Designing a minibinder against a stable fly odorant binding protein

A lone tryptophan, set in a loop among methionine-rich helices, marks the binding site on this odorant binding protein from Stomoxys calcitrans. Our binder is a helical protein of 64 residues. All structures and binding changes here are computational predictions, with nothing measured.

Target sequence: MKLVYVVTCILLLFRSVECENMEMMAMFMENCQQKFPVTDDELNMIVTDQTSNVRASDNLKCYAKCMLEHRGWVIEDDLVDDIFFTNYFHPSEFAKFENKIPPIVKECRLLVSADKCDRVFIVYHCYKDKLEKIMFPLKKH

Starting binder: ALELYREIEDEASKIPRSRLAARLVDALFFGFGPAEEIVEELERSGDPEERRVGELARRFLEER

Predicted structure:
Amino acid sequence: MKLVYVVTCILLLFRSVECENMEMMAMFMENCQQKFPVTDDELNMIVTDQTSNVRASDNLKCYAKCMLEHRGWVIEDDLVDDIFFTNYFHPSEFAKFENKIPPIVKECRLLVSADKCDRVFIVYHCYKDKLEKIMFPLKKH
Amino acid sequence: ALELYREIEDEASKIPRSRLAARLVDALFFGFGPAEEIVEELERSGDPEERRVGELARRFLEER
Repeated sequence: MKLVYVVTCILLLFRSVECENMEMMAMFMENCQQKFPVTDDELNMIVTDQTSNVRASDNLKCYAKCMLEHRGWVIEDDLVDDIFFTNYFHPSEFAKFENKIPPIVKECRLLVSADKCDRVFIVYHCYKDKLEKIMFPLKKH
Repeated sequence: ALELYREIEDEASKIPRSRLAARLVDALFFGFGPAEEIVEELERSGDPEERRVGELARRFLEER
């Protein structure tokens, strides 16, 4: 964690409730940008959901893993499936799709890579692709 | 679209009490499926600050 972030958190400690809510995406993005520099075009691909294994640079994959780590959805270089799936769905929708999750996990976890960033990236996208097809079966890809 | 995402995040940071706005920011960045439903909830919120976030997010989804 940067010295700047330490100072910012100290100031926010006097507003502890707001500090807890202010561990915000912008701070995560700045931290991950320093570790794994990505271009504005690559960031635009993330926010428009246009990333893929063939198009993603090594830095982009590690940047994505870094963001997932800050959110607590990757721990010890691996996706935490329970956390990912419960955060993917709107709370009112989870029970509707819950029974369809185990086959998705089994299929996507067959994907392997020696690179930990790549492994997280391909499993993460495998989950998203299969979930999108289940939730929006008529949507053209 | 990155510029609009940053604008949405900035506006959402002004209402840290809104769990709905926080979920929207996550859904937009990570590409989670229910972003449309979250935007609809924000658009009909009684909180004008949440409605503002929802309006920006609607534009984002239309441009995306």

That tryptophan is the target's Trp73. At the start, binder Phe30 lies against it and the target's Met67 and Leu68, while binder Phe29 meets the target's Met25, Met29, Ile46 and Val47. Each round mutates the parent sequence, meaning the best design so far.

Round 1 combines p.Glu9Met, p.Asp26Tyr and p.Phe32Leu, and is predicted to strengthen binding. In helix 1, binder Met9 gives up glutamate's backbone hydrogen bonds to lie against the target's Met22 and Met29. In helix 2, Tyr26 trades a salt bridge with target Arg71 for packing against that residue, Glu20 and Met25, plus hydrogen bonds to the target backbone. Binder Leu32, in a loop, keeps contact with the target's Trp73 and Tyr88. Replacing charges near methionines plausibly helps, though credit is shared. All three enter the parent sequence.

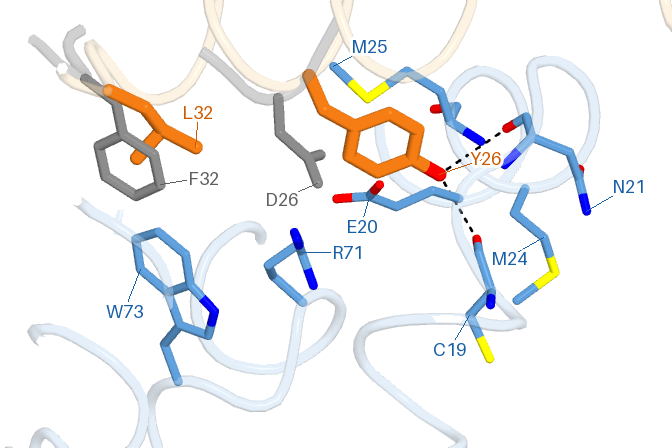
Mutations p.Asp26Tyr and p.Phe32Leu near target Met25, Arg71 and Trp73, with old side chains gray, new ones orange and target residues blue. Dashes in these pictures mark polar contacts in a single prediction; the discussion ignores those that don't recur across predictions.

Round 2 tries p.Leu2Tyr and p.Phe29Trp, giving a large predicted loss, and both are dropped. Binder Leu2, in helix 1, had rested on the target's Asp40, Leu43 and Asn44, and Phe29, in helix 2, in a hydrophobic cluster. The mutant cannot be placed reliably. Either larger side chain may overfill its space.

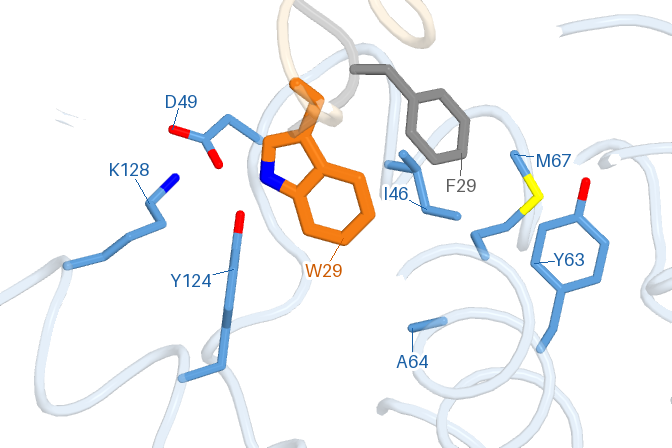
Mutation p.Phe29Trp with target Ile46, Tyr63 and Met67.

Round 3 brings p.Ala1His and p.Val25Ile, and predicted affinity decreases. At the binder's tip, histidine leans on target Thr48, which alanine only grazed. In helix 2, isoleucine meets the same target Met22 and Met25 as valine did. These contacts do not explain the loss, and neither mutation stays.

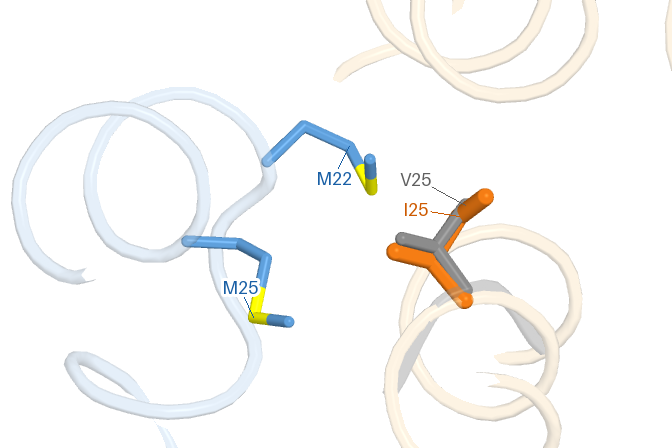
Mutation p.Val25Ile beside target Met22 and Met25.

Round 4 tests p.Tyr5Phe, p.Glu37Met and p.Glu63Phe, with predicted binding essentially unchanged. Binder position 5, in helix 1, still touches target Val47 without its hydroxyl. In helix 3, Met37 replaces a charge unfavorably close to target Glu93 and contacts that residue and His90. Position 63, in helix 4, finds no consistent partner either way. Removing an apparent repulsion need not yield a net benefit, and the parent sequence stands.

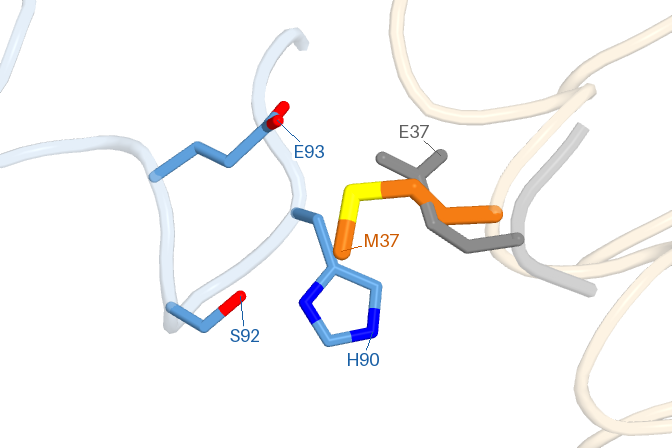
Mutation p.Glu37Met near target His90 and Glu93.

In round 5, with p.Tyr5Phe, p.Gly33Pro and p.Phe60Leu, the modelled interaction gets stronger. Binder Phe5 now reaches target Met29 as well as Val47. At the start of helix 3, Pro33 settles against the target's Tyr88, Met135 and Phe136, which glycine only brushed. Leu60, in helix 4, largely withdraws from target Val47. Proline suits a helix's first turn and adds nonpolar surface, making it a plausible contributor, although it is not tested alone. All three carry forward.

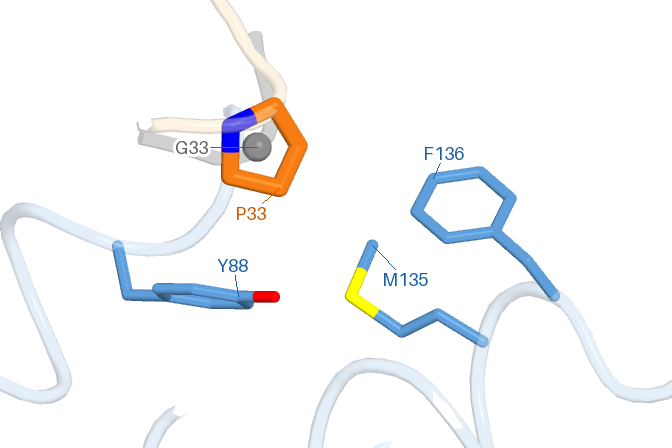
Mutation p.Gly33Pro with target Tyr88, Met135 and Phe136.

Round 6 introduces p.Met9Gln, p.Ser13Asn and p.Leu28Phe, a set predicted to weaken binding. Binder Gln9 keeps target Met22 but loses Met29. Further along helix 1, Asn13 makes firmer contact with target Met22 than serine did, while position 28, in helix 2, stays peripheral. A polar amide may suit the methionine patch less well than a thioether. The set is discarded.

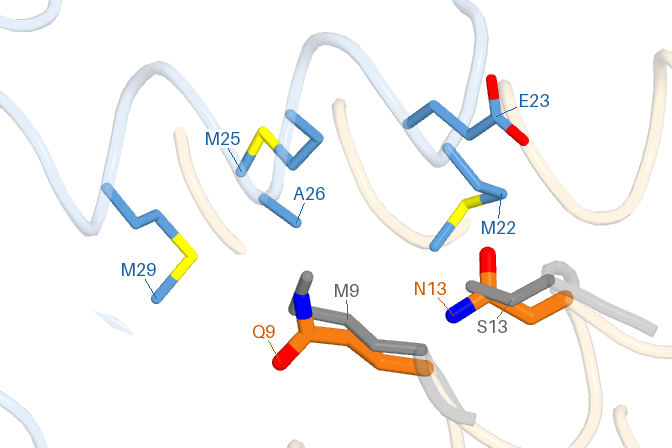
Mutations p.Met9Gln and p.Ser13Asn near target Met22, Met25 and Met29.

Round 7 makes p.Phe5Gln, p.Met9Trp and p.Phe30Trp, and predicted affinity decreases sharply. No dependable binding geometry emerges. In the parent sequence, which is retained, Phe5 and Met9 cover target Met29, while Phe30, in helix 2, fits against the target's Met67, Leu68 and Arg71. Added polarity or bulk could disrupt any of these fits.

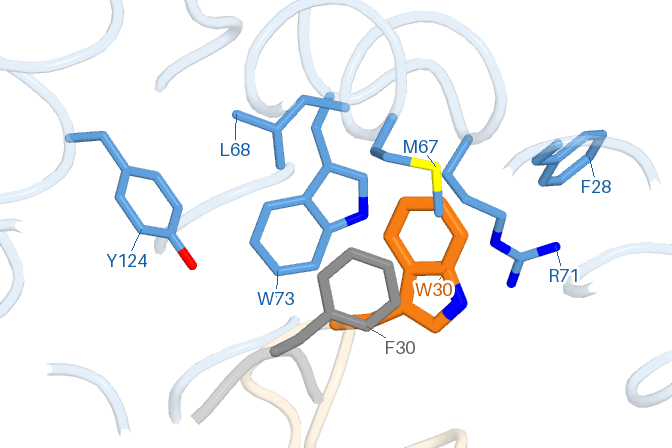
Mutation p.Phe30Trp among target Met67, Leu68, Arg71 and Trp73.

Round 8 pairs p.Ala22Met with p.Tyr26Asp, for a predicted loss. Binder Met22, in helix 2, keeps contact with the target's own Met22 but loses its Asn21. Binder Asp26 restores the salt bridge to target Arg71 while surrendering tyrosine's packing and hydrogen bonds. Together with round 1, this suggests that the ring offers more than the ion pair, though neither round isolates it. Binder Ala22 and Tyr26 remain.

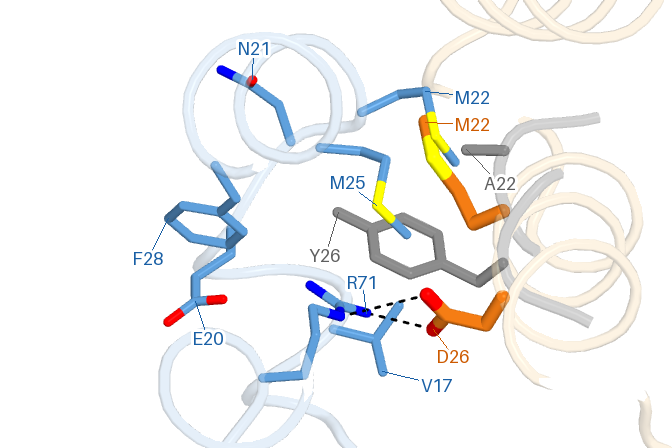
Mutations p.Tyr26Asp and p.Ala22Met near target Asn21, Met22, Met25 and Arg71.

With p.Leu2Ala, p.Leu28Gln and p.Phe30Leu in round 9, the modelled interaction gets much weaker, and none is kept. The complex is too uncertain for contacts to be read. Binder Leu28 had hardly met the target, whereas Leu2 and Phe30 were well engaged. Both larger and smaller replacements for Phe30 now accompany steep predicted losses, hinting at a close fit, but each came with other mutations.

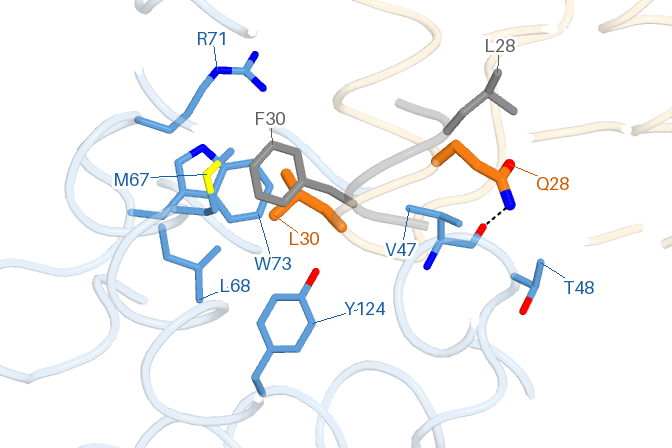
Mutations p.Phe30Leu and p.Leu28Gln with target Val47, Met67, Leu68 and Trp73.

Round 10 makes p.Pro34Glu alone, and predicted affinity increases. Binder Pro34, in helix 3, lay against the target's Tyr88 and His90, whereas glutamate only skims His90. The contacts do not explain this gain. Perhaps glutamate, which is favorable near a helix's amino end, serves the fold better than a second consecutive proline. It joins the parent sequence.

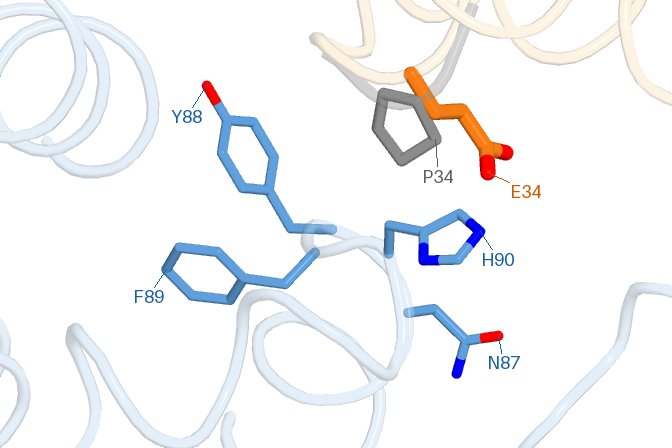
Mutation p.Pro34Glu beside target Tyr88 and His90.

Round 11 tries p.Phe5Leu and p.Arg23Lys, which are predicted to weaken binding greatly. Binder Leu5 holds target Val47 but loses Met29, as does binder Phe29. Position 23, in helix 2, keeps its charge and only a glancing contact with target Glu20. The smaller leucine may leave the hydrophobic cluster underfilled, though lysine could share responsibility. Both are rejected.

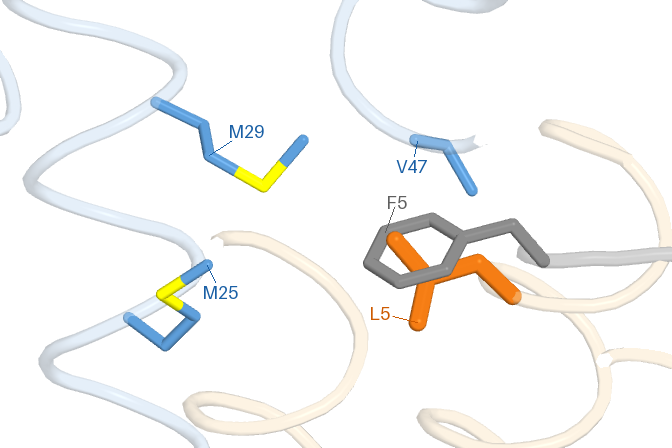
Mutation p.Phe5Leu with target Met25, Met29 and Val47.

Round 12 combines p.Phe5Met, p.Arg19His and p.Ala22Pro, and the result is a predicted loss. Binder Met5 also misses target Met29. In helix 2, His19 gives up arginine's light contact with the target's Val17 and Glu18, and Pro22 loosens alanine's hold on the target's Asn21 and Met22. Proline, lacking a backbone NH, may also distort this helix. The parent sequence is kept.

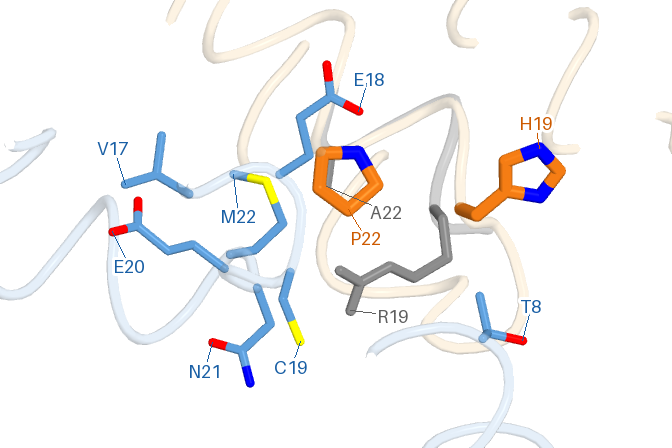
Mutations p.Ala22Pro and p.Arg19His near target Val17, Glu18, Asn21 and Met22.

Round 13 tests p.Phe29Ser by itself, and the modelled interaction gets far weaker. The binder's ring had nestled among the target's Met25, Met29, Ile46, Tyr63 and Met67, and with serine no credible complex is found. A small polar group presumably leaves that pocket empty. Since tryptophan also accompanied a large predicted loss, fit seems to matter beyond sheer size. Phe29 stays.

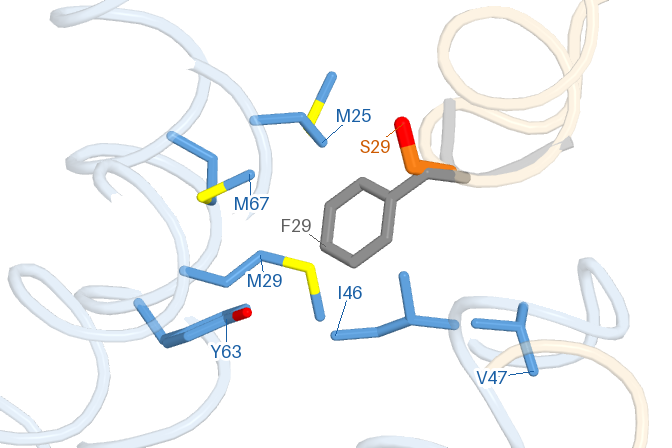
Mutation p.Phe29Ser among target Met25, Met29, Ile46, Tyr63 and Met67.

Round 14 revisits p.Leu28Phe alone, and predicted affinity holds about level. Either side chain merely grazes the target's Ile46 and Val47, so the ring has little to add and is not adopted. This suggests that the predicted loss in round 6 came from binder position 9 or 13.

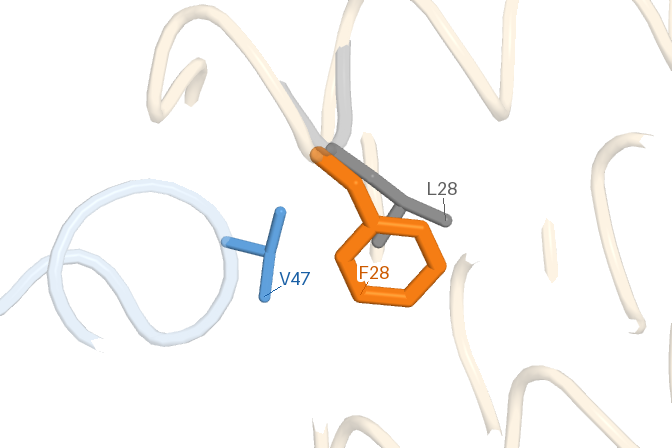
Mutation p.Leu28Phe near target Val47.

Round 15 brings p.Ala22Glu, p.Arg23Gln and p.Arg64Thr, with a large predicted loss. Binder Glu22 adds a hydrogen bond to target Asn21, but Gln23 loses arginine's faint contacts. At the binder's tail, Thr64 keeps target Thr48 while losing Asp49 and a hydrogen bond to the Val47 backbone. Removing positive charges and adding a negative one may be unfavorable near the target's Glu18, Glu20 and Asp49. None carries forward.

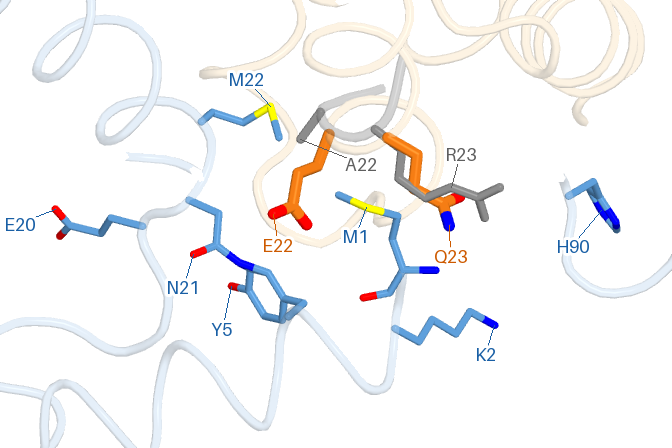
Mutations p.Ala22Glu and p.Arg23Gln near target Glu20, Asn21 and Met22.

Round 16 pairs p.Ala22Ile with p.Glu63Phe, producing a predicted gain. Binder Ile22 offers more nonpolar surface than alanine to the same target Asn21 and Met22. Binder Phe63 rests on target Thr48 and forms a backbone hydrogen bond with Gln50, where glutamate had no regular partner. That phenylalanine found no footing in round 4, so its contribution may depend on context. Both enter the parent sequence.

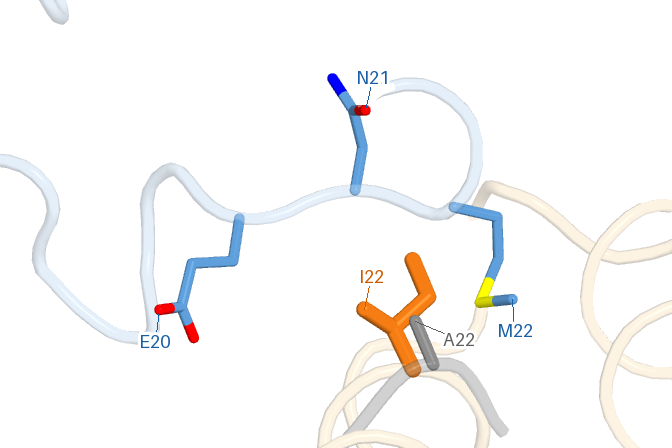
Mutation p.Ala22Ile beside target Glu20, Asn21 and Met22.

In round 17, p.Leu2Ala, p.Ser13Leu and p.Leu32Met together are predicted to weaken binding. Binder Ala2 keeps target Leu43 but loses Asp40, and Leu13 presses more firmly than serine on target Met22. Binder Met32 adds target Lys128 to leucine's partners, Trp73 and Tyr88, while neighboring Pro33 loses target Met135. The new contacts may not repay the lost ones, and the set is dropped.

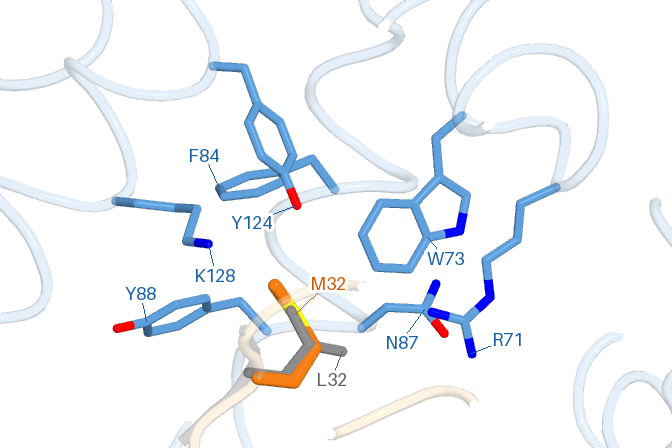
Mutation p.Leu32Met with target Trp73, Tyr88 and Lys128.

Round 18 makes p.Leu2Lys, leaving the modelled interaction much the same. Lysine preserves leucine's packing with the target's Asp40 and Leu43 and the backbone hydrogen bond to Asn44, and adds a salt bridge to Asp40. Its hydrocarbon stem probably stands in for leucine, while an exposed ion pair may earn little in competition with water. Leu2 is retained.

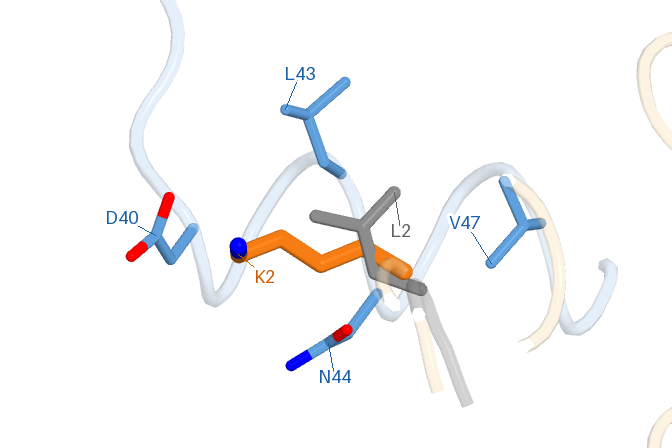
Mutation p.Leu2Lys near target Asp40, Leu43 and Asn44.

The best design is the one from round 16, with a confidently modelled interface and far stronger predicted binding than the start. It carries p.Tyr5Phe, p.Glu9Met, p.Ala22Ile, p.Asp26Tyr, p.Phe32Leu, p.Gly33Pro, p.Pro34Glu, p.Phe60Leu and p.Glu63Phe.

Final binder: ALELFREIMDEASKIPRSRLAIRLVYALFFGLPEAEEIVEELERSGDPEERRVGELARRLLEFR

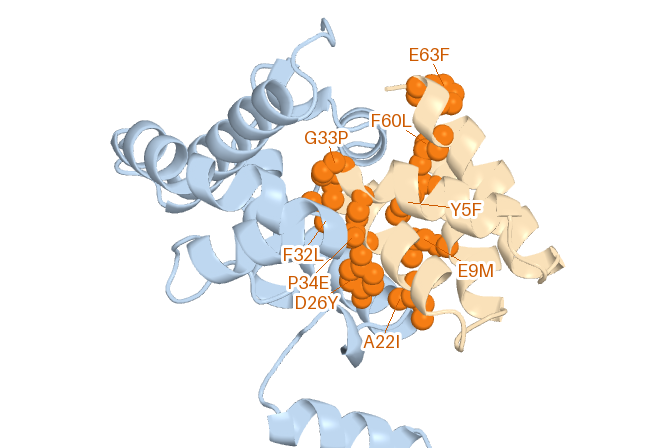
The final complex, with the target pale blue, the binder pale orange and side chains that differ from the start as orange spheres.

The predictions favor a closely fitted hydrophobic core. Binder Phe29, in the pocket formed by the target's Met25, Met29, Ile46, Tyr63 and Met67, has the clearest support. Evidence from combined mutations points to Phe30 against target Met67 and Leu68, Phe5 and Met9 over the target's methionines, and Tyr26 for both packing and backbone hydrogen bonding.

Around this core, the predictions favor binder Leu32 at target Trp73, Pro33 at target Tyr88, Ile22 at target Met22 and Phe63 at target Thr48, all as parts of combinations, and Glu34 on its own evidence. Binder position 2 accepts leucine or lysine, and position 28 leucine or phenylalanine. The modelled results argue against resizing the central phenylalanines, placing polar groups on the methionine patch, or stripping arginines from beside the target's acidic edges.